# Substitutions in a minibinder against an Oceanococcus atlanticus transcriptional regulator

Target sequence: MGMRQILLIDGDTESREKTRQHLLSRGAAVSAQPGAEDLDTLLAGQRFDLVVCALDLPQDNGFSVTARVRMNSHAGVILIAADSNRDDRLLALTVGADHVISRPVDLRELDMLIDNLQRRLQMLGDASSDRASDQGPQRPAHWVFDPAQWTLCPPAGESIQLSLAEYIVLGRLLDQPGEPVRRDELLRVLDRQDVRVFSRNLDMVISRLRRKAARAGAVSLPVMAARGIGYVFTGRVVVV

Starting binder, 80 residues: QELTEEEKEYYEFIRDYALNVISFLEALKERYKDDKPDGKYFKRLAKFLKDFYPMVKQYLDKDERKEVKEIIKFLERKAR

Predicted structure:
Amino acid sequence: MGMRQILLIDGDTESREKTRQHLLSRGAAVSAQPGAEDLDTLLAGQRFDLVVCALDLPQDNGFSVTARVRMNSHAGVILIAADSNRDDRLLALTVGADHVISRPVDLRELDMLIDNLQRRLQMLGDASSDRASDQGPQRPAHWVFDPAQWTLCPPAGESIQLSLAEYIVLGRLLDQPGEPVRRDELLRVLDRQDVRVFSRNLDMVISRLRRKAARAGAVSLPVMAARGIGYVFTGRVVVV
Amino acid sequence: QELTEEEKEYYEFIRDYALNVISFLEALKERYKDDKPDGKYFKRLAKFLKDFYPMVKQYLDKDERKEVKEIIKFLERKAR
């Protein structure tokens, strides 16, 4: 699977073409647009693994694009900002961007971000013959968390590749499955791993996990809000 | 008419997402309440929130909708 389908939205013609040609040379299929006019149609018409979008657009903005992607797609989002201050970066993360990079676009940095996400997906996409269980096929259906591969495999459906924030949050929830974990504790473990997430953005990490599980064919992710406390993993799980 | 479990989860997802964004912007409003910030920055925020609100309006209650409108007015005022 990997990062094979990329939507590139950048109003700067030179930057857009340079980035498009680079991504094509890496083997991606790229839909390149100067703006977000056709975004809803594009998202409905095909699946994208990644959206790379400029923050400033002629008739729109990258925050609005990010919101639309998050509401309608599982794609990763990288925003390109000409000049990003702290509040821009925080808003970008709040609306669901995975990364913000500065202009001029450093194609090496872009490659590194894409490679991190793609590496995990490729390792999981080739899993048709290597899932032999130590205990055989009689075991009850359960989720499988693989901390080495950063994957969560539902009882039925495809494995889910986790982002860094998702990996950290899920890992903490799975230390004591079935027991609620406080919001401030989940934020603390993220902070210890240098993943700065405002308390309000934690809900977006959980929401992205839920959408990934749905797209992977799982019935539902068994991570529930514990009102007034935080979150709890209520399903059966094996950590490998 | 009753919502399916999937529809309830999507409703809660969008609502939680929207409230998270609104809370961030409310905190920003308080931060710059008495300051004279860069007007270009606030113009960009106002445009975002004016685009965002129609996407999420149906998931907000009456008081939350009023809060969004007040944040928009604040951002437009600071952008001038």
């Amino acid at each position: 699977m990997g990062m094979r389908q990329i939507l590139l939205i950048d109003g700067d013609t030179e930057s857009r073409e340079k980035t498009r040609q680079h991504l094509l040379s890496r083997g991606a299929a790229v839909s390149a647009q100067p703006g977000a006019e056709d975004l809803d149609t594009l998202l409905a018409g095909q699946r994208f693994d990644l959206v790379v979008c400029a923050l400033d657009l002629p008739q729109d903005n990258g925050f609005s694009v990010t919101a639309r992607v998050r509401m309608n797609s599982h794609a990763g989002v990288i925003l390109i900002a000409a000049d990003s201050n702290r509040d821009d970066r925080l808003l970008a993360l709040t609306v669901g961007a995975d990364h913000v990079i500065s202009r001029p676009v450093d194609l090496r940095e872009l490659d590194m971000l894409i490679d991190n996400l793609q590496r995990r997906l490729q390792m999981l996409g080739d899993a048709s013959s290597d899932r032999a269980s130590d205990q055989g096929p009689q075991r009850p259906a359960h989720w499988v968390f693989d901390p080495a591969q950063w994957t969560l495999c539902p009882p039925a459906g495809e494995s889910i590749q986790l982002s860094l924030a998702e990996y950290i949050v899920l890992g903490r929830l799975l230390d004591q499955p079935g027991e609620p974990v406080r919001r401030d504790e989940l934020l603390r473990v993220l902070d210890r791993q240098d993943v700065r997430v405002f308390s309000r953005n934690l809900d977006m990490v959980i929401s992205r996990l839920r959408r990934k599980a749905a797209r992977a064919g799982a019935v539902s992710l068994p991570v529930m809000a514990a009102r007034g406390i935080g979150y709890v993993f209520t399903g059966r799980v094996v950590v490998v | 008419q009753e919502l399916t479990e999937e529809e309830k989860e999507y409703y809660e997802f969008i609502r939680d997402y929207a409230l998270n964004v609104i809370s961030f912007l409310e905190a920003l409003k308080e931060r710059y309440k008495d300051d004279k910030p860069d007007g270009k920055y606030f113009k960009r925020l106002a445009k975002f929130l004016k685009d965002f609100y129609p996407m999420v309006k149906q998931y907000l209650d009456k008081d939350e909708r009023k809060e969004v409108k007040e944040i928009i007015k604040f951002l437009e005022r600071k952008a001038r």

The target is a winged helix family two-component transcriptional regulator. Two binder helices cover a largely hydrophobic patch formed by the target's Phe63, Ala67, Met71, Leu90, Leu91 and Val95, bordered by its acidic Asp56, Asp60, Asp87 and Asp88.

All structures and binding outcomes here are computational estimates, and none has been measured. Each mutant is built on the parent, the best design up to that point, and every substitution is in the binder.

## Phenylalanine 13 to tyrosine, phenylalanine 48 to asparagine

Phe13, on the first helix, grazes the target's Arg70. Phe48, on the second, rests against the target's Phe63, Ser64 and Val95. Benchmarked against the parent, this mutant ranks far lower for predicted binding and is dropped.

No reliable complex emerges. A small polar amide probably cannot replace a ring on this hydrophobic surface, although Tyr13 may also contribute.

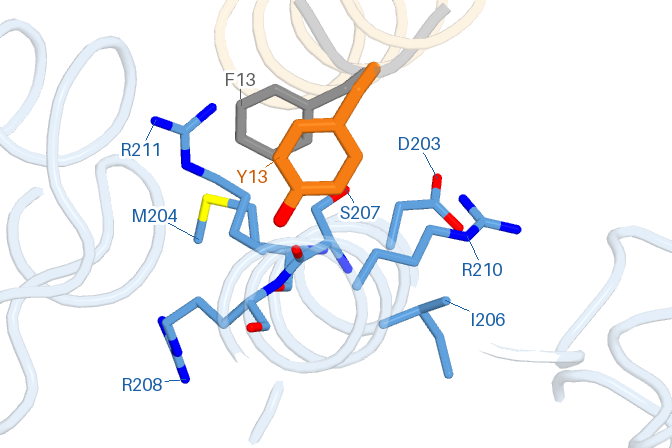
Phenylalanine 13 to tyrosine, overlaid on the parent's pose near target Met204, Ser207 and Arg211, with the old side chain gray, the new one orange and target residues blue. Dashes in these pictures mark polar contacts in a single prediction; only those that persist from model to model count as bonds in the text.

## Threonine 4 to serine, asparagine 20 to glutamate

Thr4, in a loop, has no lasting target contact, and first-helix Asn20 brushes the target's Thr94. Swapping in both substitutions is expected to leave an about equally good binder, so the parent stays.

Ser4 remains uninvolved. Glu20 forms salt bridges with the target's Lys212 and Arg215, and binder Asp16 gains one with Arg211. Such pairs may barely repay the cost of shedding water.

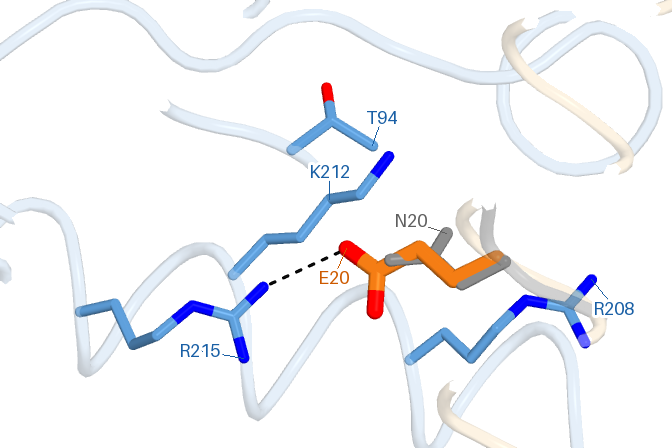
Asparagine 20 to glutamate, with target Thr94, Lys212 and Arg215.

## Glutamate 9 to glutamine, phenylalanine 48 to histidine

First-helix Glu9 makes no consistent contact, while Phe48 covers the target's Phe63, Ser64 and Val95. Should these substitutions be made, recognition is predicted to deteriorate sharply, and the parent stands.

The mutant cannot be placed with confidence. His48 is the likelier cause: it keeps a ring, but a smaller, more polar one.

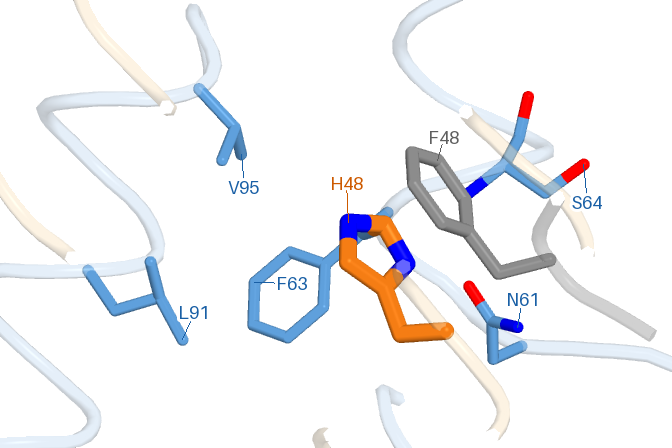
Phenylalanine 48 to histidine, with target Phe63, Ser64, Leu91 and Val95.

## Phenylalanine 52 to leucine, methionine 55 to glutamate

On the second helix, Phe52 lies against the target's Ala67, and Met55 against its Arg68 and Met71. In this model, the mutant appears much worse at binding and is discarded.

Its position on the target is uncertain. Leucine may cover Ala67 less well, and glutamate could put a charge against Met71, but the effects cannot be separated.

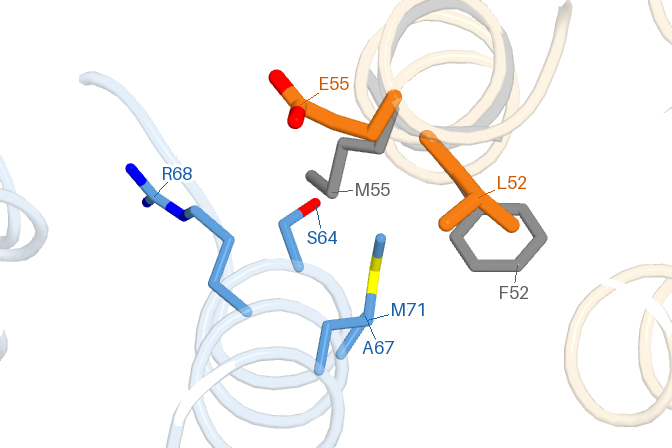
Phenylalanine 52 to leucine and methionine 55 to glutamate, overlaid on the parent's pose beside target Ala67, Arg68 and Met71.

## Aspartate 51 to glutamine, phenylalanine 52 to asparagine

Asp51 hydrogen-bonds to the target's Ser64 while sitting near the like-charged Asp60, and Phe52 covers the target's Ala67. In silico, the pair should greatly lower affinity, so neither is kept.

No dependable pose results. Any relief of charge repulsion is apparently outweighed, plausibly by the loss of the Phe52 ring.

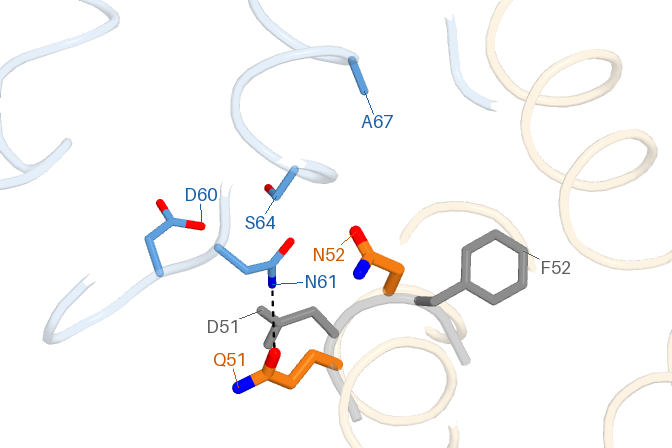
Aspartate 51 to glutamine and phenylalanine 52 to asparagine, with target Asp60, Ser64 and Ala67.

## Glutamate 9 to aspartate, valine 56 to isoleucine

Glu9 has no regular partner, and second-helix Val56 touches the target's Met71. Relative to the parent, the modelled substitutions seem to leave complex formation about unchanged, and are not adopted.

The pose shifts, Asp9 stays free and Ile56 only skims Met71. Both preserve the original chemistry, which may explain the tolerance.

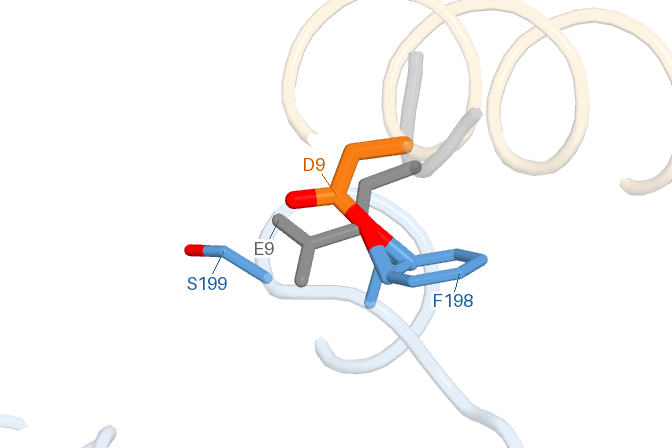
Glutamate 9 to aspartate, with target Phe198 and Ser199.

## Isoleucine 14 to leucine, arginine 44 to isoleucine

First-helix Ile14 meets the target's Met71. Second-helix Arg44 forms salt bridges with the target's Asp56 and Asp88 and leans on its Phe63. This mutant ranks about level with the parent for predicted binding and does not replace it.

In a shifted pose, Leu14 keeps Met71 and Ile44 keeps Phe63, while binder Tyr17 loses the target's Ala67. The salt bridges vanish, suggesting they are dispensable here.

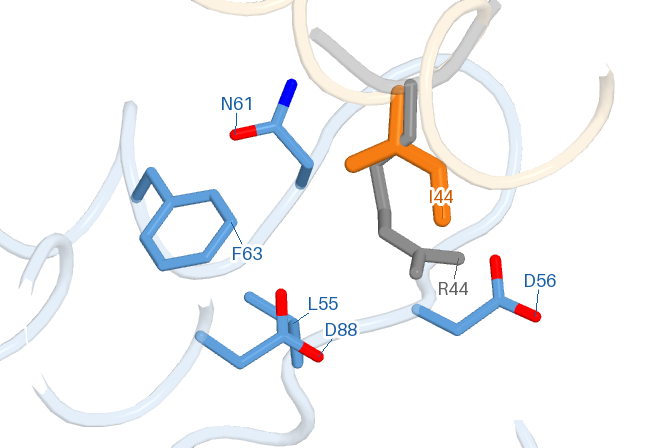
Arginine 44 to isoleucine, with target Asp56, Phe63 and Asp88.

## Valine 21 to tyrosine, tyrosine 41 to isoleucine

First-helix Val21 sits against the target's Val95, and second-helix Tyr41 against its Asp87 and Asp88. Swapping in this pair is predicted to give a far weaker binder, so the parent remains.

No convincing arrangement appears. Tyrosine may be too bulky for the space beside Val95, though a cost from the branched Ile41 cannot be excluded.

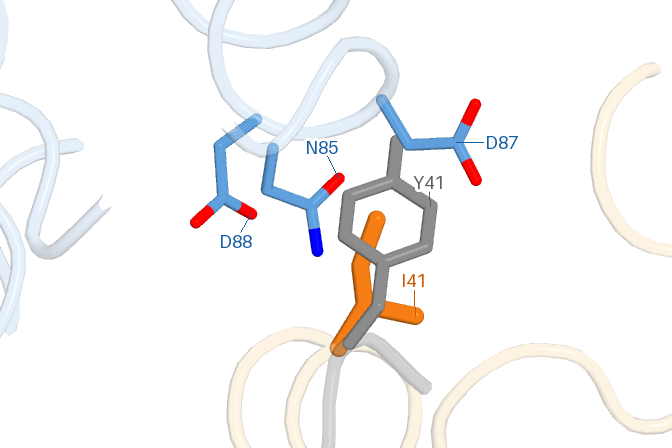
Tyrosine 41 to isoleucine, with target Asn85, Asp87 and Asp88.

## Tyrosine 32 to leucine, phenylalanine 48 to tryptophan

First-helix Tyr32 hydrogen-bonds to the target's Asp87, and Phe48 occupies the hydrophobic patch. Should both be replaced, recognition is expected to deteriorate, and the mutant is set aside.

Trp48 retains the old contacts, reaches the target's Leu91 and hydrogen-bonds to its Ser64. However, Leu32 only grazes Asp87, the pose moves, and binder Lys47 leaves the target's Asp60. The missing hydroxyl or the larger ring could be responsible.

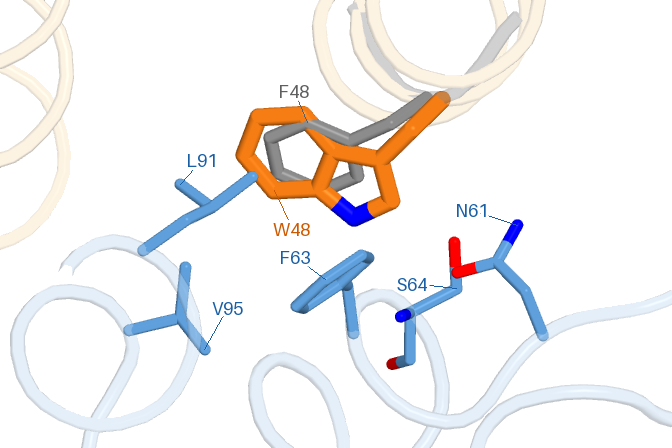
Phenylalanine 48 to tryptophan, with target Phe63, Ser64, Leu91 and Val95.

## Glutamate 30 to glutamine, tyrosine 41 to methionine

First-helix Glu30 has no stable contact, and Tyr41 lies against the target's Asp87 and Asp88. In this model, the mutant appears better at binding and becomes the parent.

Gln30 meets the target's Asp194, which glutamate would tend to repel. Met41 lightly touches the target's Asn85, Asp87 and Asp88, and binder Leu45 gains its Phe63. Charge removal or methionine's flexibility could explain the improvement.

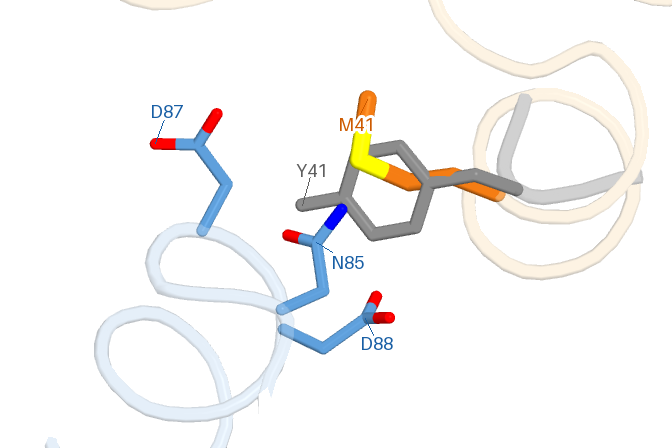
Tyrosine 41 to methionine, with target Asn85, Asp87 and Asp88.

## Tyrosine 17 to phenylalanine, phenylalanine 24 to lysine

On the first helix, Tyr17 contacts the target's Ala67, Arg70, Met71 and Val95, hydrogen-bonding to the Val95 backbone. Phe24 covers the target's Leu90, Leu91 and Thr94. In silico, these substitutions should lower affinity, and both are dropped.

The pose shifts. Phe17 keeps the packing without the hydrogen bond, and Lys24 retains only Thr94. Losing either the polar anchor or the cover over the leucines could be costly.

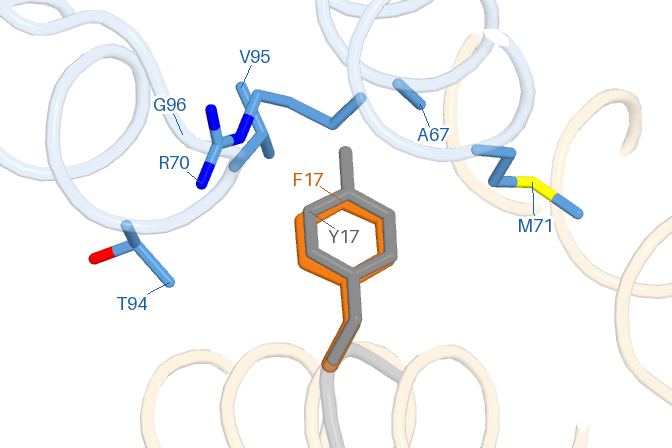
Tyrosine 17 to phenylalanine, with target Ala67, Arg70, Met71 and Val95.

## Phenylalanine 13 to tryptophan, leucine 25 to tyrosine

Phe13 skims the target's Arg70 and Arg211, and first-helix Leu25 touches its Leu91. Relative to the parent, the modelled pair seems to favor complex formation and is carried forward.

Trp13 settles against the target's Arg70, Met71 and Met204, while Tyr25 keeps Leu91. Binder Met41, Leu45 and Phe48 gain packing with the target's Asn85, Leu91 and Ala67, respectively. The larger side chains probably fill the interface more completely.

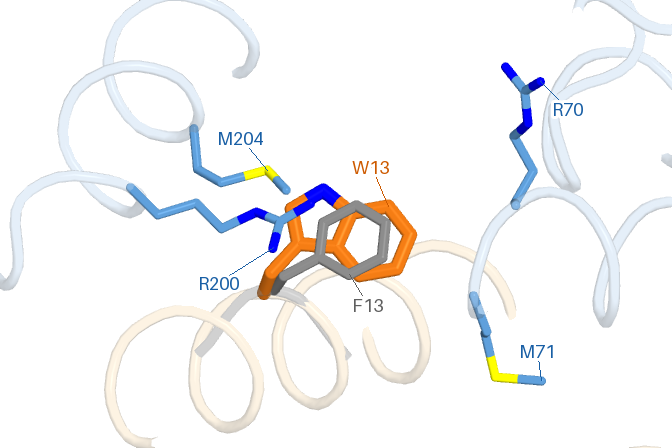
Phenylalanine 13 to tryptophan, with target Arg70, Met71 and Met204.

## Glutamate 12 to aspartate, isoleucine 14 to valine

First-helix Glu12 lacks a lasting partner, and Ile14 rests on the target's Met71. Benchmarked against the parent, this mutant ranks about equally for predicted binding and is not retained.

The pose moves, Asp12 stays free and Val14 just reaches Met71. As with leucine earlier, position 14 seems tolerant of aliphatic shape.

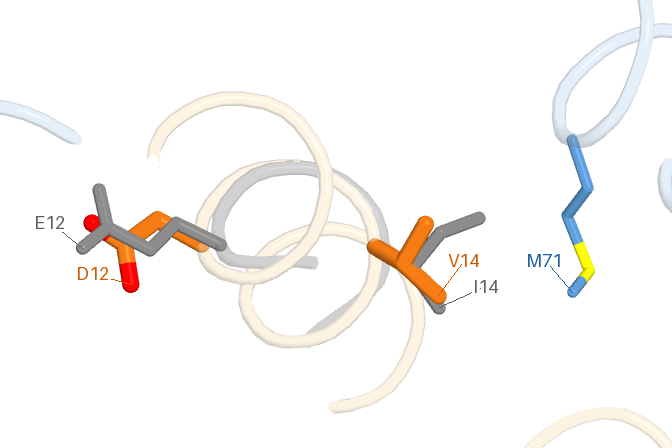
Glutamate 12 to aspartate and isoleucine 14 to valine, with target Met71.

## Tyrosine 11 to aspartate, lysine 47 to leucine

First-helix Tyr11 makes no persistent contact, and second-helix Lys47 brushes the target's Asn61. Swapping in both is predicted to give a stronger binder, which becomes the parent.

Asp11 forms a salt bridge with the target's Arg236, while Leu47 has no regular contact. In the shifted pose, binder Arg44 engages the target's Leu55, Asp56 and Phe63. The new charge pair, the repositioning, or both may help.

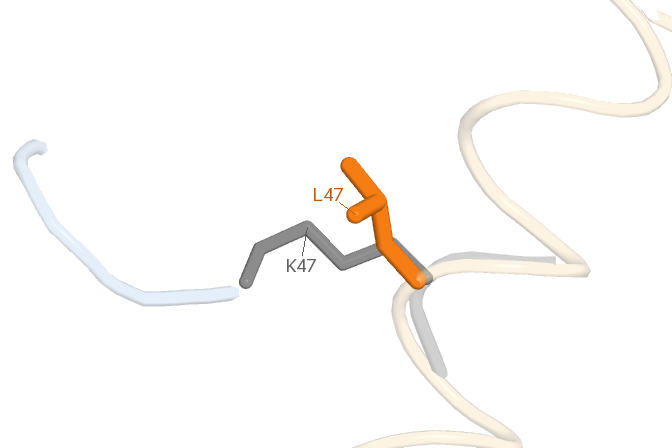
Lysine 47 to leucine, with no target residue close enough to draw.

## Alanine 27 to serine, leucine 45 to histidine

First-helix Ala27 has no consistent contact, and second-helix Leu45 lies against the target's Leu91. Should these substitutions be made, recognition is expected to continue about unaltered, so the parent stays.

Ser27 remains free. His45 keeps Leu91 and hydrogen-bonds to the target's Asp88. Binder Tyr10 and Phe52 gain packing with the target's Met71, and Tyr17 with its Ala67, but binder Val21 and Phe48 lose Val95 and Ala67, respectively. These changes may cancel.

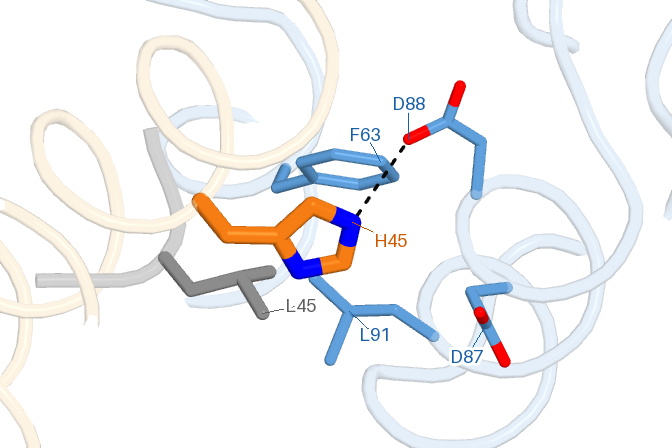
Leucine 45 to histidine, with target Phe63, Asp88 and Leu91.

## The overall best design

Final binder: QELTEEEKEYDEWIRDYALNVISFYEALKQRYKDDKPDGKMFKRLALFLKDFYPMVKQYLDKDERKEVKEIIKFLERKAR

This design carries Asp11, Trp13, Tyr25, Gln30, Met41 and Leu47, and its predicted binding is far better than the starting binder's, with a confidently modelled interface. The substitutions arrived in pairs, so none earns individual credit. Some contacts also change along the way: Gln30 no longer engages the target's Asp194, and Trp13 now meets its Gly136 and Pro137 instead of Met204.

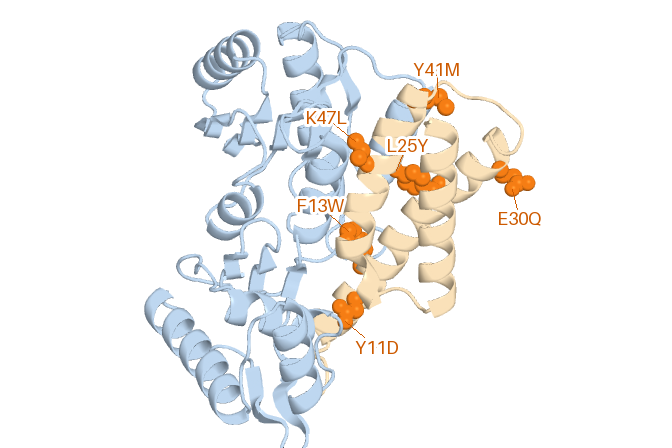
The final complex, with the target pale blue, the binder pale orange and side chains that differ from the start as orange spheres.

## What this target wants

The predictions favor an aromatic-rich binder face over the target's hydrophobic patch. That means phenylalanine at 48 against Phe63 and Val95, at 52 over Ala67, and at 24 over Leu90 and Leu91. Tyr17 adds a backbone hydrogen bond, Val21 fits compactly beside Val95, and Met55 covers Met71. The best design also has larger rings at 13 and 25.

Around the edge, the predictions favor binder Asp11 near the target's Arg236, Tyr32 near its Asp87, neutral Gln30 and flexible Met41. Binder positions 14, 44, 45 and 56 tolerate the replacements tried, and extra salt bridges do not reliably improve predicted binding.

With the caveat that every test is paired, the predictions argue against polar residues at binder positions 48 and 52, charges at 24 and 55, bulk at 21, and removing the hydroxyls of Tyr17 and Tyr32.